# Reading a minibinder's interface with YbiA

A loop tyrosine, next to a pair of aspartates and close to a helix rich in alanine and leucine, marked this site on the target, the N-glycosidase YbiA from Escherichia coli. Every structure here was predicted, and every binding outcome was computed from those structures rather than measured.

Target sequence: MPVRAQRIQHVMQDTIINFYSTSDDYGDFSNFAAWPIKVDGKTWPTSEHYFQAQKFLDEKYREEIRRVSSPMVAARMGRDRSKPLRKNWESVKEQVMRKALRAKFEQHAELRALLLATAPAKLVEHTENDAYWGDGGHGKGKNRLGYLLMELREQLAIEK

Starting 63-residue minibinder: MELKLYKGKKFYVVEFEFNGKTYYALAKKGKFPFSISYIKPNLTKEELKKIYKELKKLYKKLQ

The predicted pose of the binder on its target:
């Protein structure tokens, strides 16, 4: 009679990992997660702080964004249209996000290991609040954050 | 086999080499068992049994 062994799920094929809130199981993939990053000679409290600050050329306003403790406040400041938006922001915003995500996952070995461990699962920012970076809640959004995370995951696996 | 443990906020992640390939095992803290993920072809049922035995030992020590 064979001994019944506990099963280890050895493949994450066809698995979708939804994330949004920092309290979710995979909430560390959110830009709001409290993992500081060093970029351009400065420490940013989250990747969200960095991303929102790059919308603006005004160095004083960038510093105000960097210095707030809450990524929610940083995001609100990034929506302030009384400040001039960087020219061609829409054309560079994914490059800015790639830089932030690489810094985040390279500088925190636990996050790097977690990201690599999700392969080959599809990563989805599942939220009604954003149809560009996330899936729009209905699943038809572009999920650009999820795709940039999966791109980074592949790059880090090759570089290992 | 040599296991490299990463203690995240919500997960244990174990990195290990098996037959010259790098693999990752993932366990949500407070839960068992580990899930194994990898970037290259599937492990056999017998290979999984060997790996699982070692991961189970590690997880018991983490409790």
């Amino acid at each position: 009679m064979p001994v019944r062994a506990q099963r280890i799920q050895h493949v994450m094929q066809d698995t979708i990992i939804n994330f949004y809130s920092t309290s979710d199981d995979y909430g560390d993939f959110s830009n709001f997660a409290a993992w500081p990053i060093k970029v351009d000679g400065k420490t940013w409290p989250t990747s969200e702080h960095y991303f929102q600050a790059q919308k603006f050329l005004d160095e004083k306003y960038r510093e105000e964004i960097r210095r707030v403790s809450s990524p929610m406040v940083a995001a609100r400041m990034g929506r302030d249209r009384s400040k001039p938006l960087r020219k061609n922001w829409e054309s560079v915003k994914e490059q800015v996000m790639r830089k932030a995500l690489r810094a985040k996952f390279e500088q925190h070995a636990e996050l790097r290991a977690l990201l690599l461990a999700t392969a080959p699962a599809k990563l989805v920012e599942h939220t009604e609040n954003d149809a560009y970076w996330g899936d729009g809640g209905h699943g038809k959004g572009k999920n650009r954050l999820g795709y940039l995370l999966m791109e980074l995951r592949e790059q880090l696996a090759i570089e290992k | 086999m040599e296991l490299k443990l990463y203690k995240g906020k919500k997960f244990y992640v174990v990195e290990f080499e098996f037959n010259g390939k790098t693999y990752y095992a993932l366990a949500k803290k407070g839960k068992f068992p580990f899930s194994i993920s990898y970037i290259k072809p599937n492990l056999t049922k017998e290979e999984l049994k060997k790996i699982y035995k070692e991961l189970k030992k590690l997880y018991k020590k983490l409790q």

Binder Y6, V13, Y24 and L26 lay along the target helix between A109 and A117. Binder F11 touched target D25, Y26 and L114, while binder K28 and E15 formed salt bridges with target D25 and K160, respectively. Each candidate was built from, and compared with, the best design so far, called the template.

## The sheet face and its neighboring loop

Once F11A and S35F were made, the predicted interaction with the target was undermined. Alanine gave up the ring's contacts with target D25, Y26 and L114, while binder F35 found target H10 and M12 in a shifted pose. Stripping the ring from position 11 was a plausible cause, though the two replacements were not separated. Neither was kept.

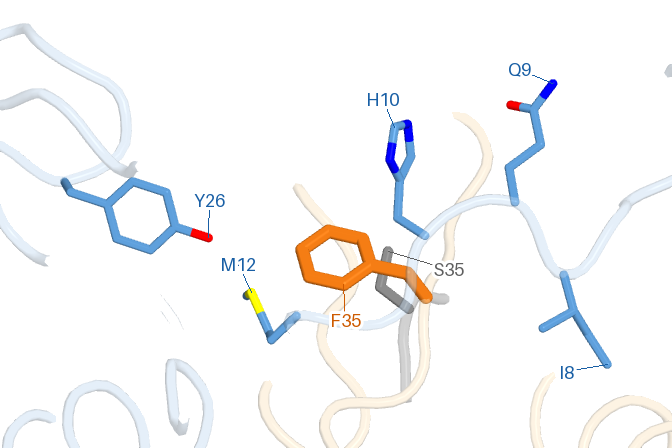
Binder S35F near target Q9, H10 and M12, with the old side chain gray, the new one orange and target residues blue. Each close-up shows one of several predicted models, with close polar atoms joined by dashes; the discussion ignores those that don't recur across predictions.

In silico, K21Y, L26R, Y38V and I39L slightly raised affinity, and this candidate became the template. Binder L26 had rested against target Y26, L114 and A117. Arginine, with its long nonpolar stem and polar tip, stayed against Y26 and A117 and added hydrogen bonds to that tyrosine and the A117 backbone. Binder residue 39 moved from target A157 to A119, V38 only grazed the target, and Y21 made no lasting contact. No single replacement could claim the gain.

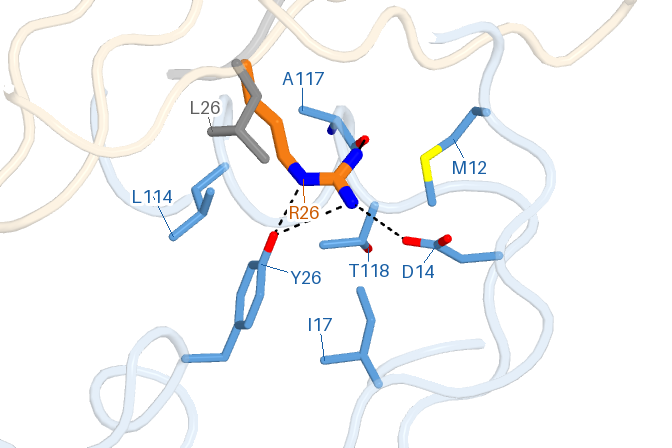
Binder L26R with target Y26, L114, A117 and T118.

Carrying P33M and F34N, the binder was predicted to attach far less firmly. Neither old residue had much contact with the target, and the new ones merely brushed its R7. Yet the pose moved, taking binder F11 off target D25 and Y26. Proline restricts the backbone and phenylalanine supplies nonpolar bulk, so the pair may have mattered for the loop's shape.

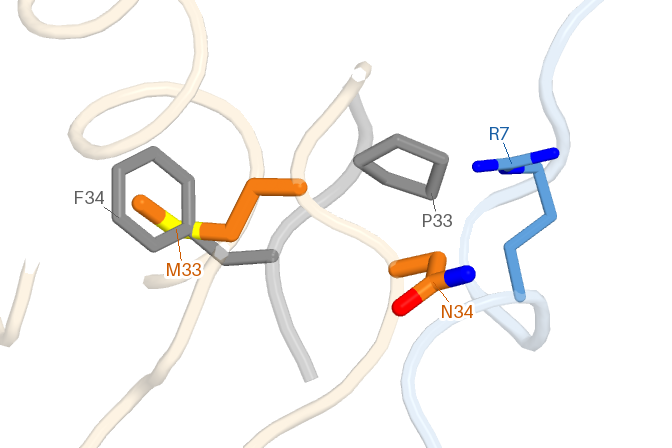
Binder P33M and F34N near target R7, with the old binder laid onto the new pose.

With F32Y and Y52S in place, the binder outperformed the template in the model, and both were carried forward. Binder residue 32 exchanged contact with target Q6 for a faint touch on Y26, and residue 52 lost its marginal contact with target I8. A hydrogen bond from binder S37 to the target A119 backbone also disappeared. These contacts did not explain the improvement.

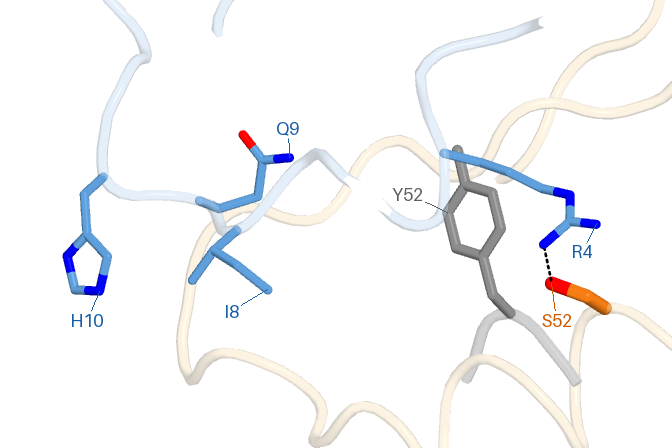
Binder Y52S with target R4, I8, Q9 and H10.

## Polar contacts and the loops around them

K9V and E15S, compared with the template, probably produced looser predicted binding and were dropped. Valine still met target W35 and added E110, but K9's hydrogen bond to the target A34 backbone was gone. Serine, short and uncharged, lost the salt bridge to target K160, which binder E17 picked up as the pose shifted. That exchange may have offset part of the loss.

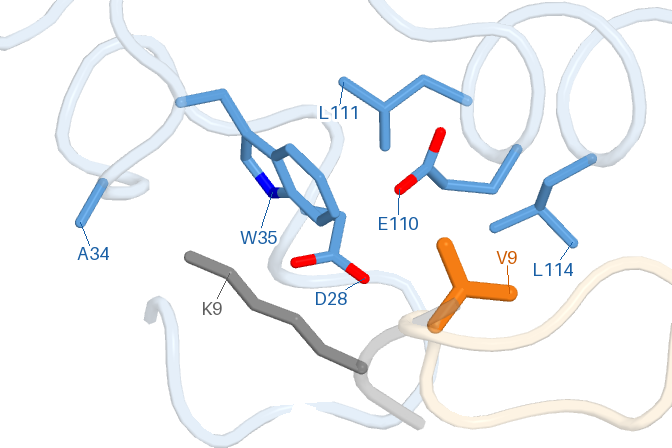
Binder K9V with target A34, W35 and E110.

For L39N and K40I against the template, the computed verdict was far worse. Binder L39 had leaned on target A119, whereas asparagine hydrogen-bonded to its backbone. Position 40 made no stable contact either way. The binder shifted, and its F11 left target D25 and Y26, suggesting that the new polar contact was poor compensation for the lost packing.

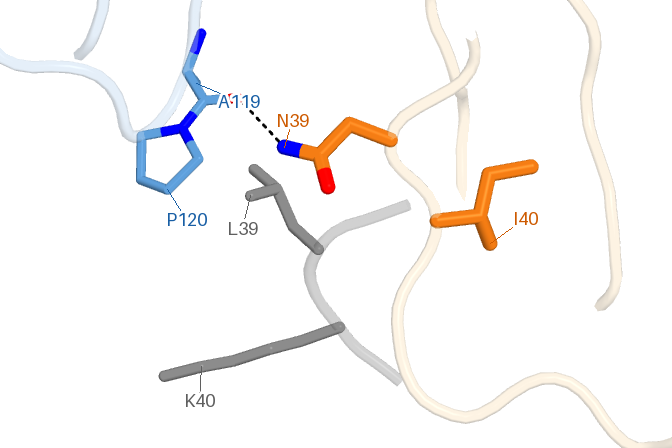
Binder L39N and K40I near target A119 and P120, with the old binder superimposed on the new pose.

Once F11R, F34Q, L39T and N42M were made, the modelled interaction was severely weakened. Binder R11 formed a salt bridge with target D25 and still touched Y26, but lost the phenylalanine's contact with L114. In the altered pose, binder T39 only skimmed target A119, Q34 hydrogen-bonded to target R7, and M42 met target Q9 and M12. Pairing a charge with the aspartate was evidently not enough to rescue this combination.

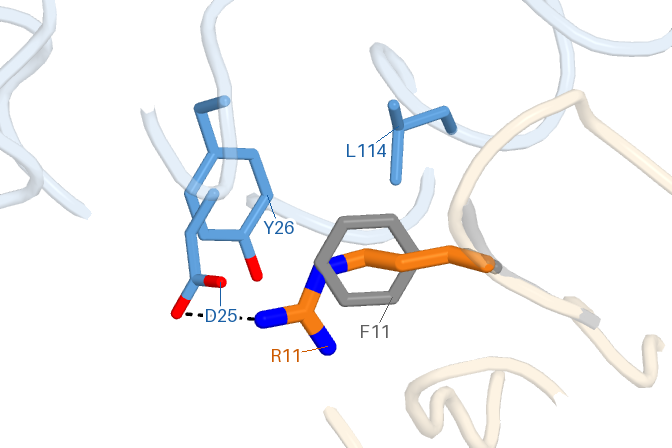
Binder F11R with target D25, Y26 and L114.

In silico, Y6W, R26V, K31R and V38Y left affinity about the same, so the template stayed. Tryptophan retained the tyrosine's contacts with target E110 and A113, though not A109. Binder V26 lost the arginine's hydrogen bonds but touched target M12 and A117, and R31 held no steady contact. Binder Y38 gained target V11 and P120 plus a backbone hydrogen bond with A119. Gains and losses may have cancelled.

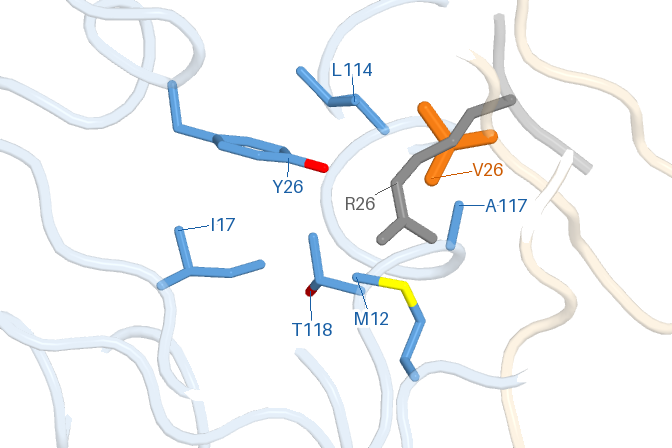
Binder R26V with target M12, Y26, L114 and A117.

Carrying K9V, K10H, I36W and V38T, the binder was expected to hold the target much less firmly. Binder positions 9 and 10 lost hydrogen bonds to the backbones of target A34 and D24. Positions 36 and 38, previously unengaged, paired their backbones with the target's N-terminal stretch between R7 and V11. The pose changed and binder R26 left target A117, so the new pairing seemed to come at the original site's expense.

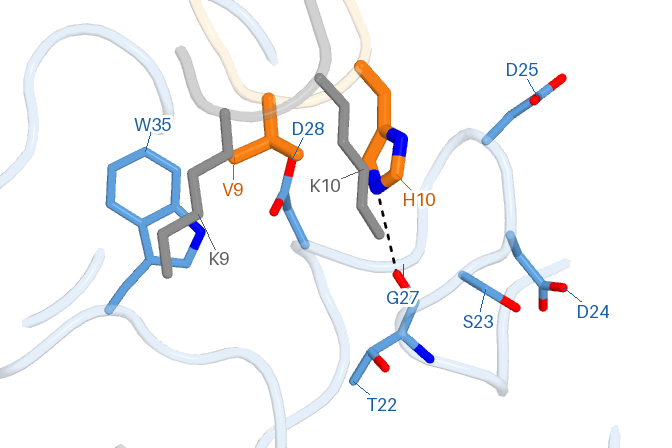
Binder K10H and K9V with target T22, D24, D25 and W35.

## The long loop and the binder's helix

With S37G, K40F, P41K and S52R in place, the binder beat the template in the prediction and replaced it. Where K40 had made no lasting contact, F40 reached target I8 and A157, both suitable nonpolar partners for a ring. Binder G37 lost the serine's hydrogen bond to target A117, K41 brushed target Q9, and R52 stayed unengaged. The shifted pose also brought binder Y24 against target A113 and binder R26 against target Y26 and L114. Better packing was a reasonable explanation, but the credit belonged to the whole set.

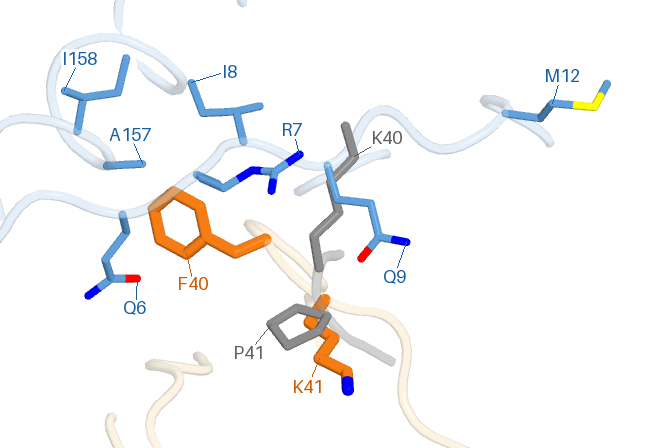
Binder K40F and P41K with target I8, Q9, A157 and I158.

Relative to this template, F40Y and N42V produced looser computed binding. Tyrosine kept target A157, hydrogen-bonded to its backbone and touched R4, but gave up I8. Binder residue 42 went from grazing target Q9 and V11 to contacting I8. A hydroxyl must shed water to enter an interface, so the new bond may not have repaid its cost, although the valine could also have been responsible.

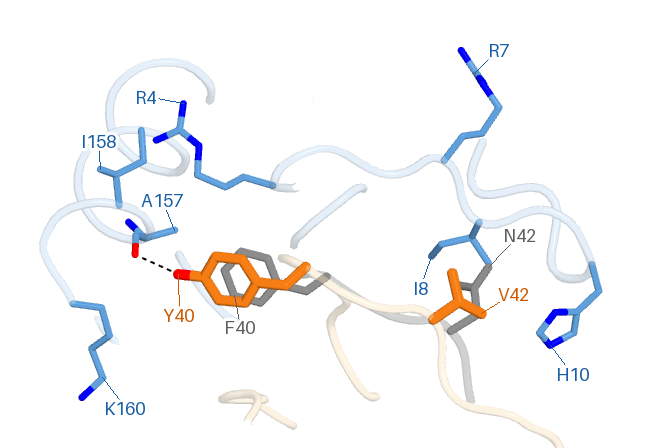
Binder F40Y and N42V with target R4, I8 and A157.

For N42P and L48E, the computed comparison came out better, and both joined the template. Proline lost the asparagine's faint contacts with target Q9 and V11, position 48 remained unengaged, and binder L39 left target A119. Nothing in those contacts accounted for the gain. Proline might have stiffened the loop, but that remained a guess.

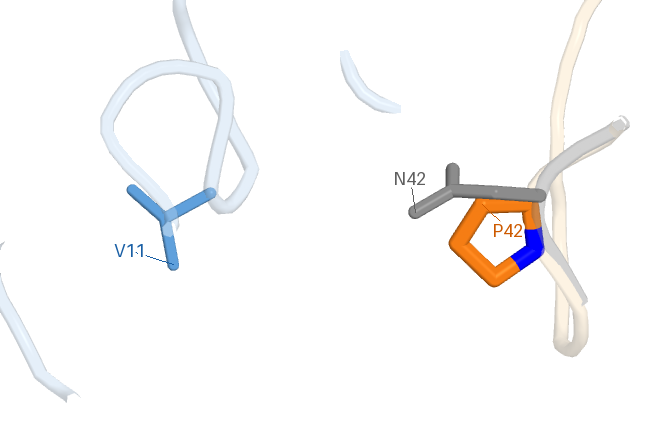
Binder N42P near target V11.

## The strands over the target helix

Once Y6E and V38Y were made, the predicted interaction was badly undermined. Glutamate touched the same target residues as the tyrosine had: A109, E110 and A113. Binder Y38 kept the valine's backbone hydrogen bond with target A119 and added H10 and P120. Since V38Y had appeared in an earlier neutral candidate, suspicion fell on Y6E, which removed an aromatic surface and put a negative charge beside target E110.

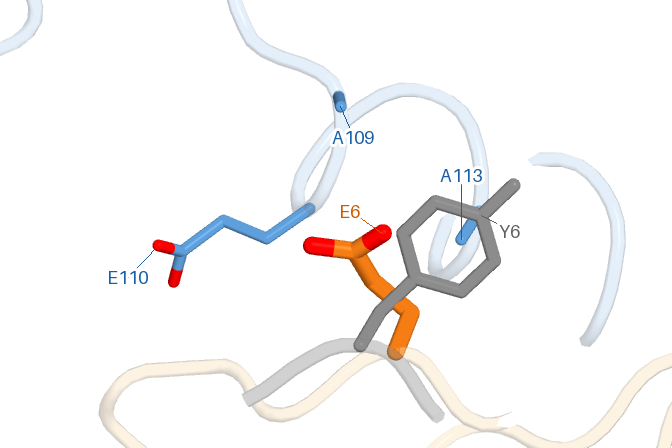
Binder Y6E with target A109, E110 and A113.

In silico, F11Y and Y24I lowered affinity sharply. Binder Y11 retained target D25, Y26 and L114 and even added a hydrogen bond to Y26. The smaller I24 kept target L116 and A117 but lost A113, while binder K10 and L39 came away from target D25 and A157, respectively. Either an awkward hydroxyl or reduced coverage of the helix could have been the problem.

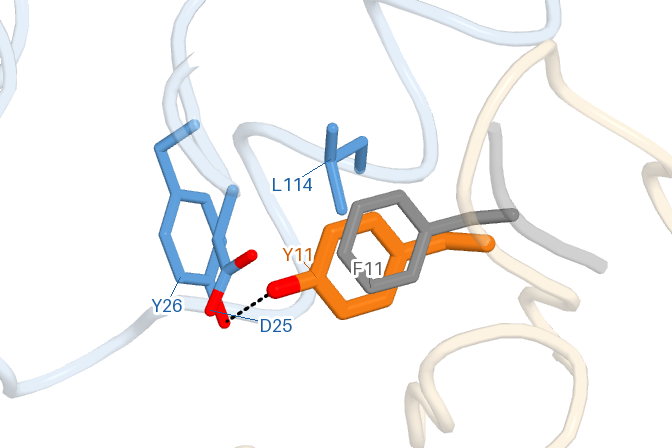
Binder F11Y with target D25, Y26 and L114.

Carrying R26L and V38Y, the binder was predicted to attach about as firmly, leaving the template unchanged. Leucine kept contact with target Y26 and L114 but lost A117, T118 and the arginine's hydrogen bonds. Binder Y38 preserved the backbone bond to target A119 and added P120. Its tolerance here strengthened the case against Y6E.

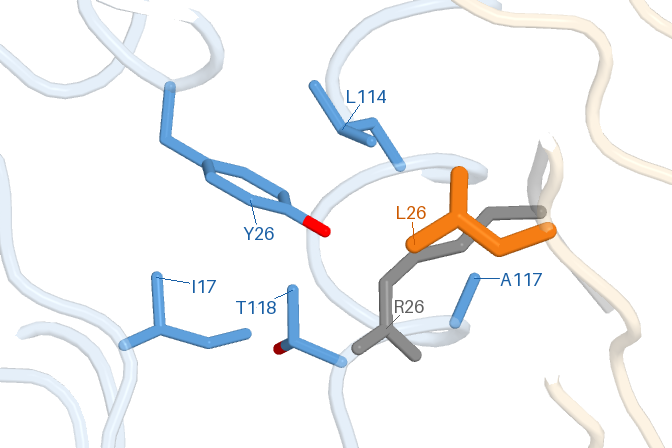
Binder R26L with target Y26, L114, A117 and T118.

With R26V and V38W in place, the modelled binder roughly matched the template, which was retained. Of the arginine's target partners, valine kept only A117. Tryptophan reached target M12 and P120 while maintaining the backbone bond with A119. The arginine's hydrogen bonds therefore looked dispensable, at least with an aromatic residue at binder position 38.

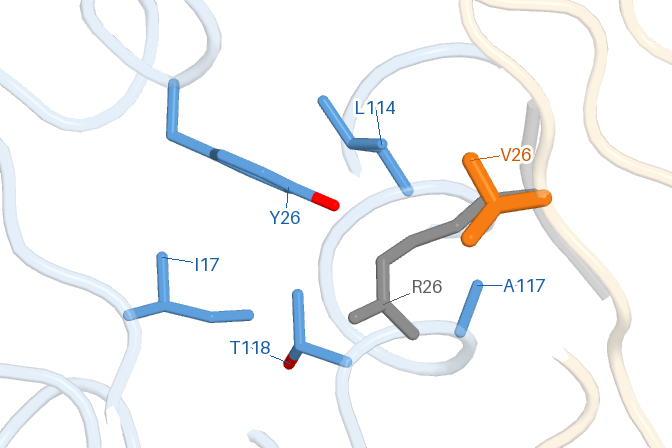
Binder R26V with target I17, Y26, L114 and A117.

Compared with the template, F11V and V13L produced far looser predicted binding. Binder V11 lost the ring's hold on target D25, Y26 and L114, whereas L13 touched target A113 and L114 as V13 had. The pose shifted, and binder K9 left target A34 and W35. This echoed the F11A candidate, although crowding by the larger leucine could not be excluded.

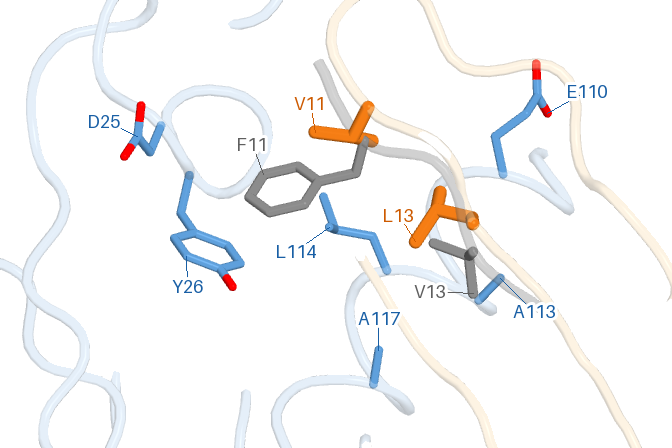
Binder V13L and F11V with target D25, Y26, A113 and L114.

## The interface as a whole

The best design was the candidate that added N42P and L48E. It also carried K21Y, L26R, F32Y, S37G, Y38V, I39L, K40F, P41K and Y52R (by way of serine). Its predicted binding was far better than that of the starting design, and its interface was modelled with confidence.

Final sequence: MELKLYKGKKFYVVEFEFNGYTYYARAKKGKYPFSIGVLFKPLTKEEEKKIRKELKKLYKKLQ

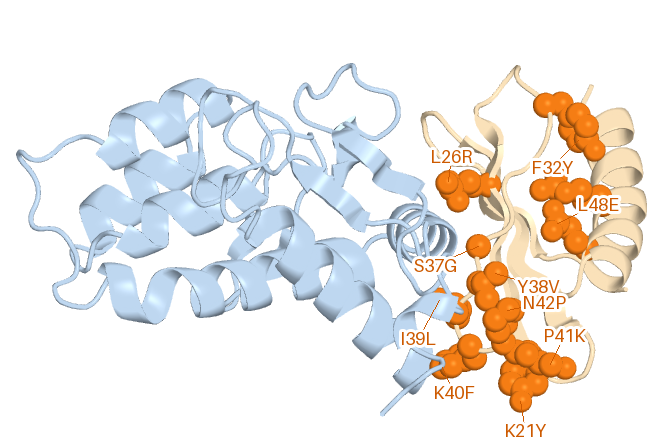
The whole final complex, with the target pale blue, the binder pale orange and side chains that differ from the start as orange spheres.

Because replacements always came in groups, preferences at single positions remained inferences. The predictions most consistently favored phenylalanine at binder position 11, spanning target D25, Y26 and L114. Along the target helix, they favored an aromatic residue at binder position 6, valine at 13 and tyrosine at 24. Around this core, the best design kept K9 and K10 for hydrogen bonds to the target backbone, and K28 and E15 for salt bridges to target D25 and K160.

Binder position 26 accepted arginine, or leucine or valine when position 38 was aromatic. Position 38 could bond to target A119 through its backbone with a variety of side chains. Near target A157, the predictions favored nonpolar leucine and phenylalanine at binder positions 39 and 40.

They disfavored candidates with small, charged or hydroxyl-bearing residues at binder position 11, an acid facing target E110, polar residues at 39, or the joint loss of binder P33 and F34. Above all, they favored keeping the binder's sheet seated against target Y26 and the neighboring helix over collecting extra hydrogen bonds elsewhere.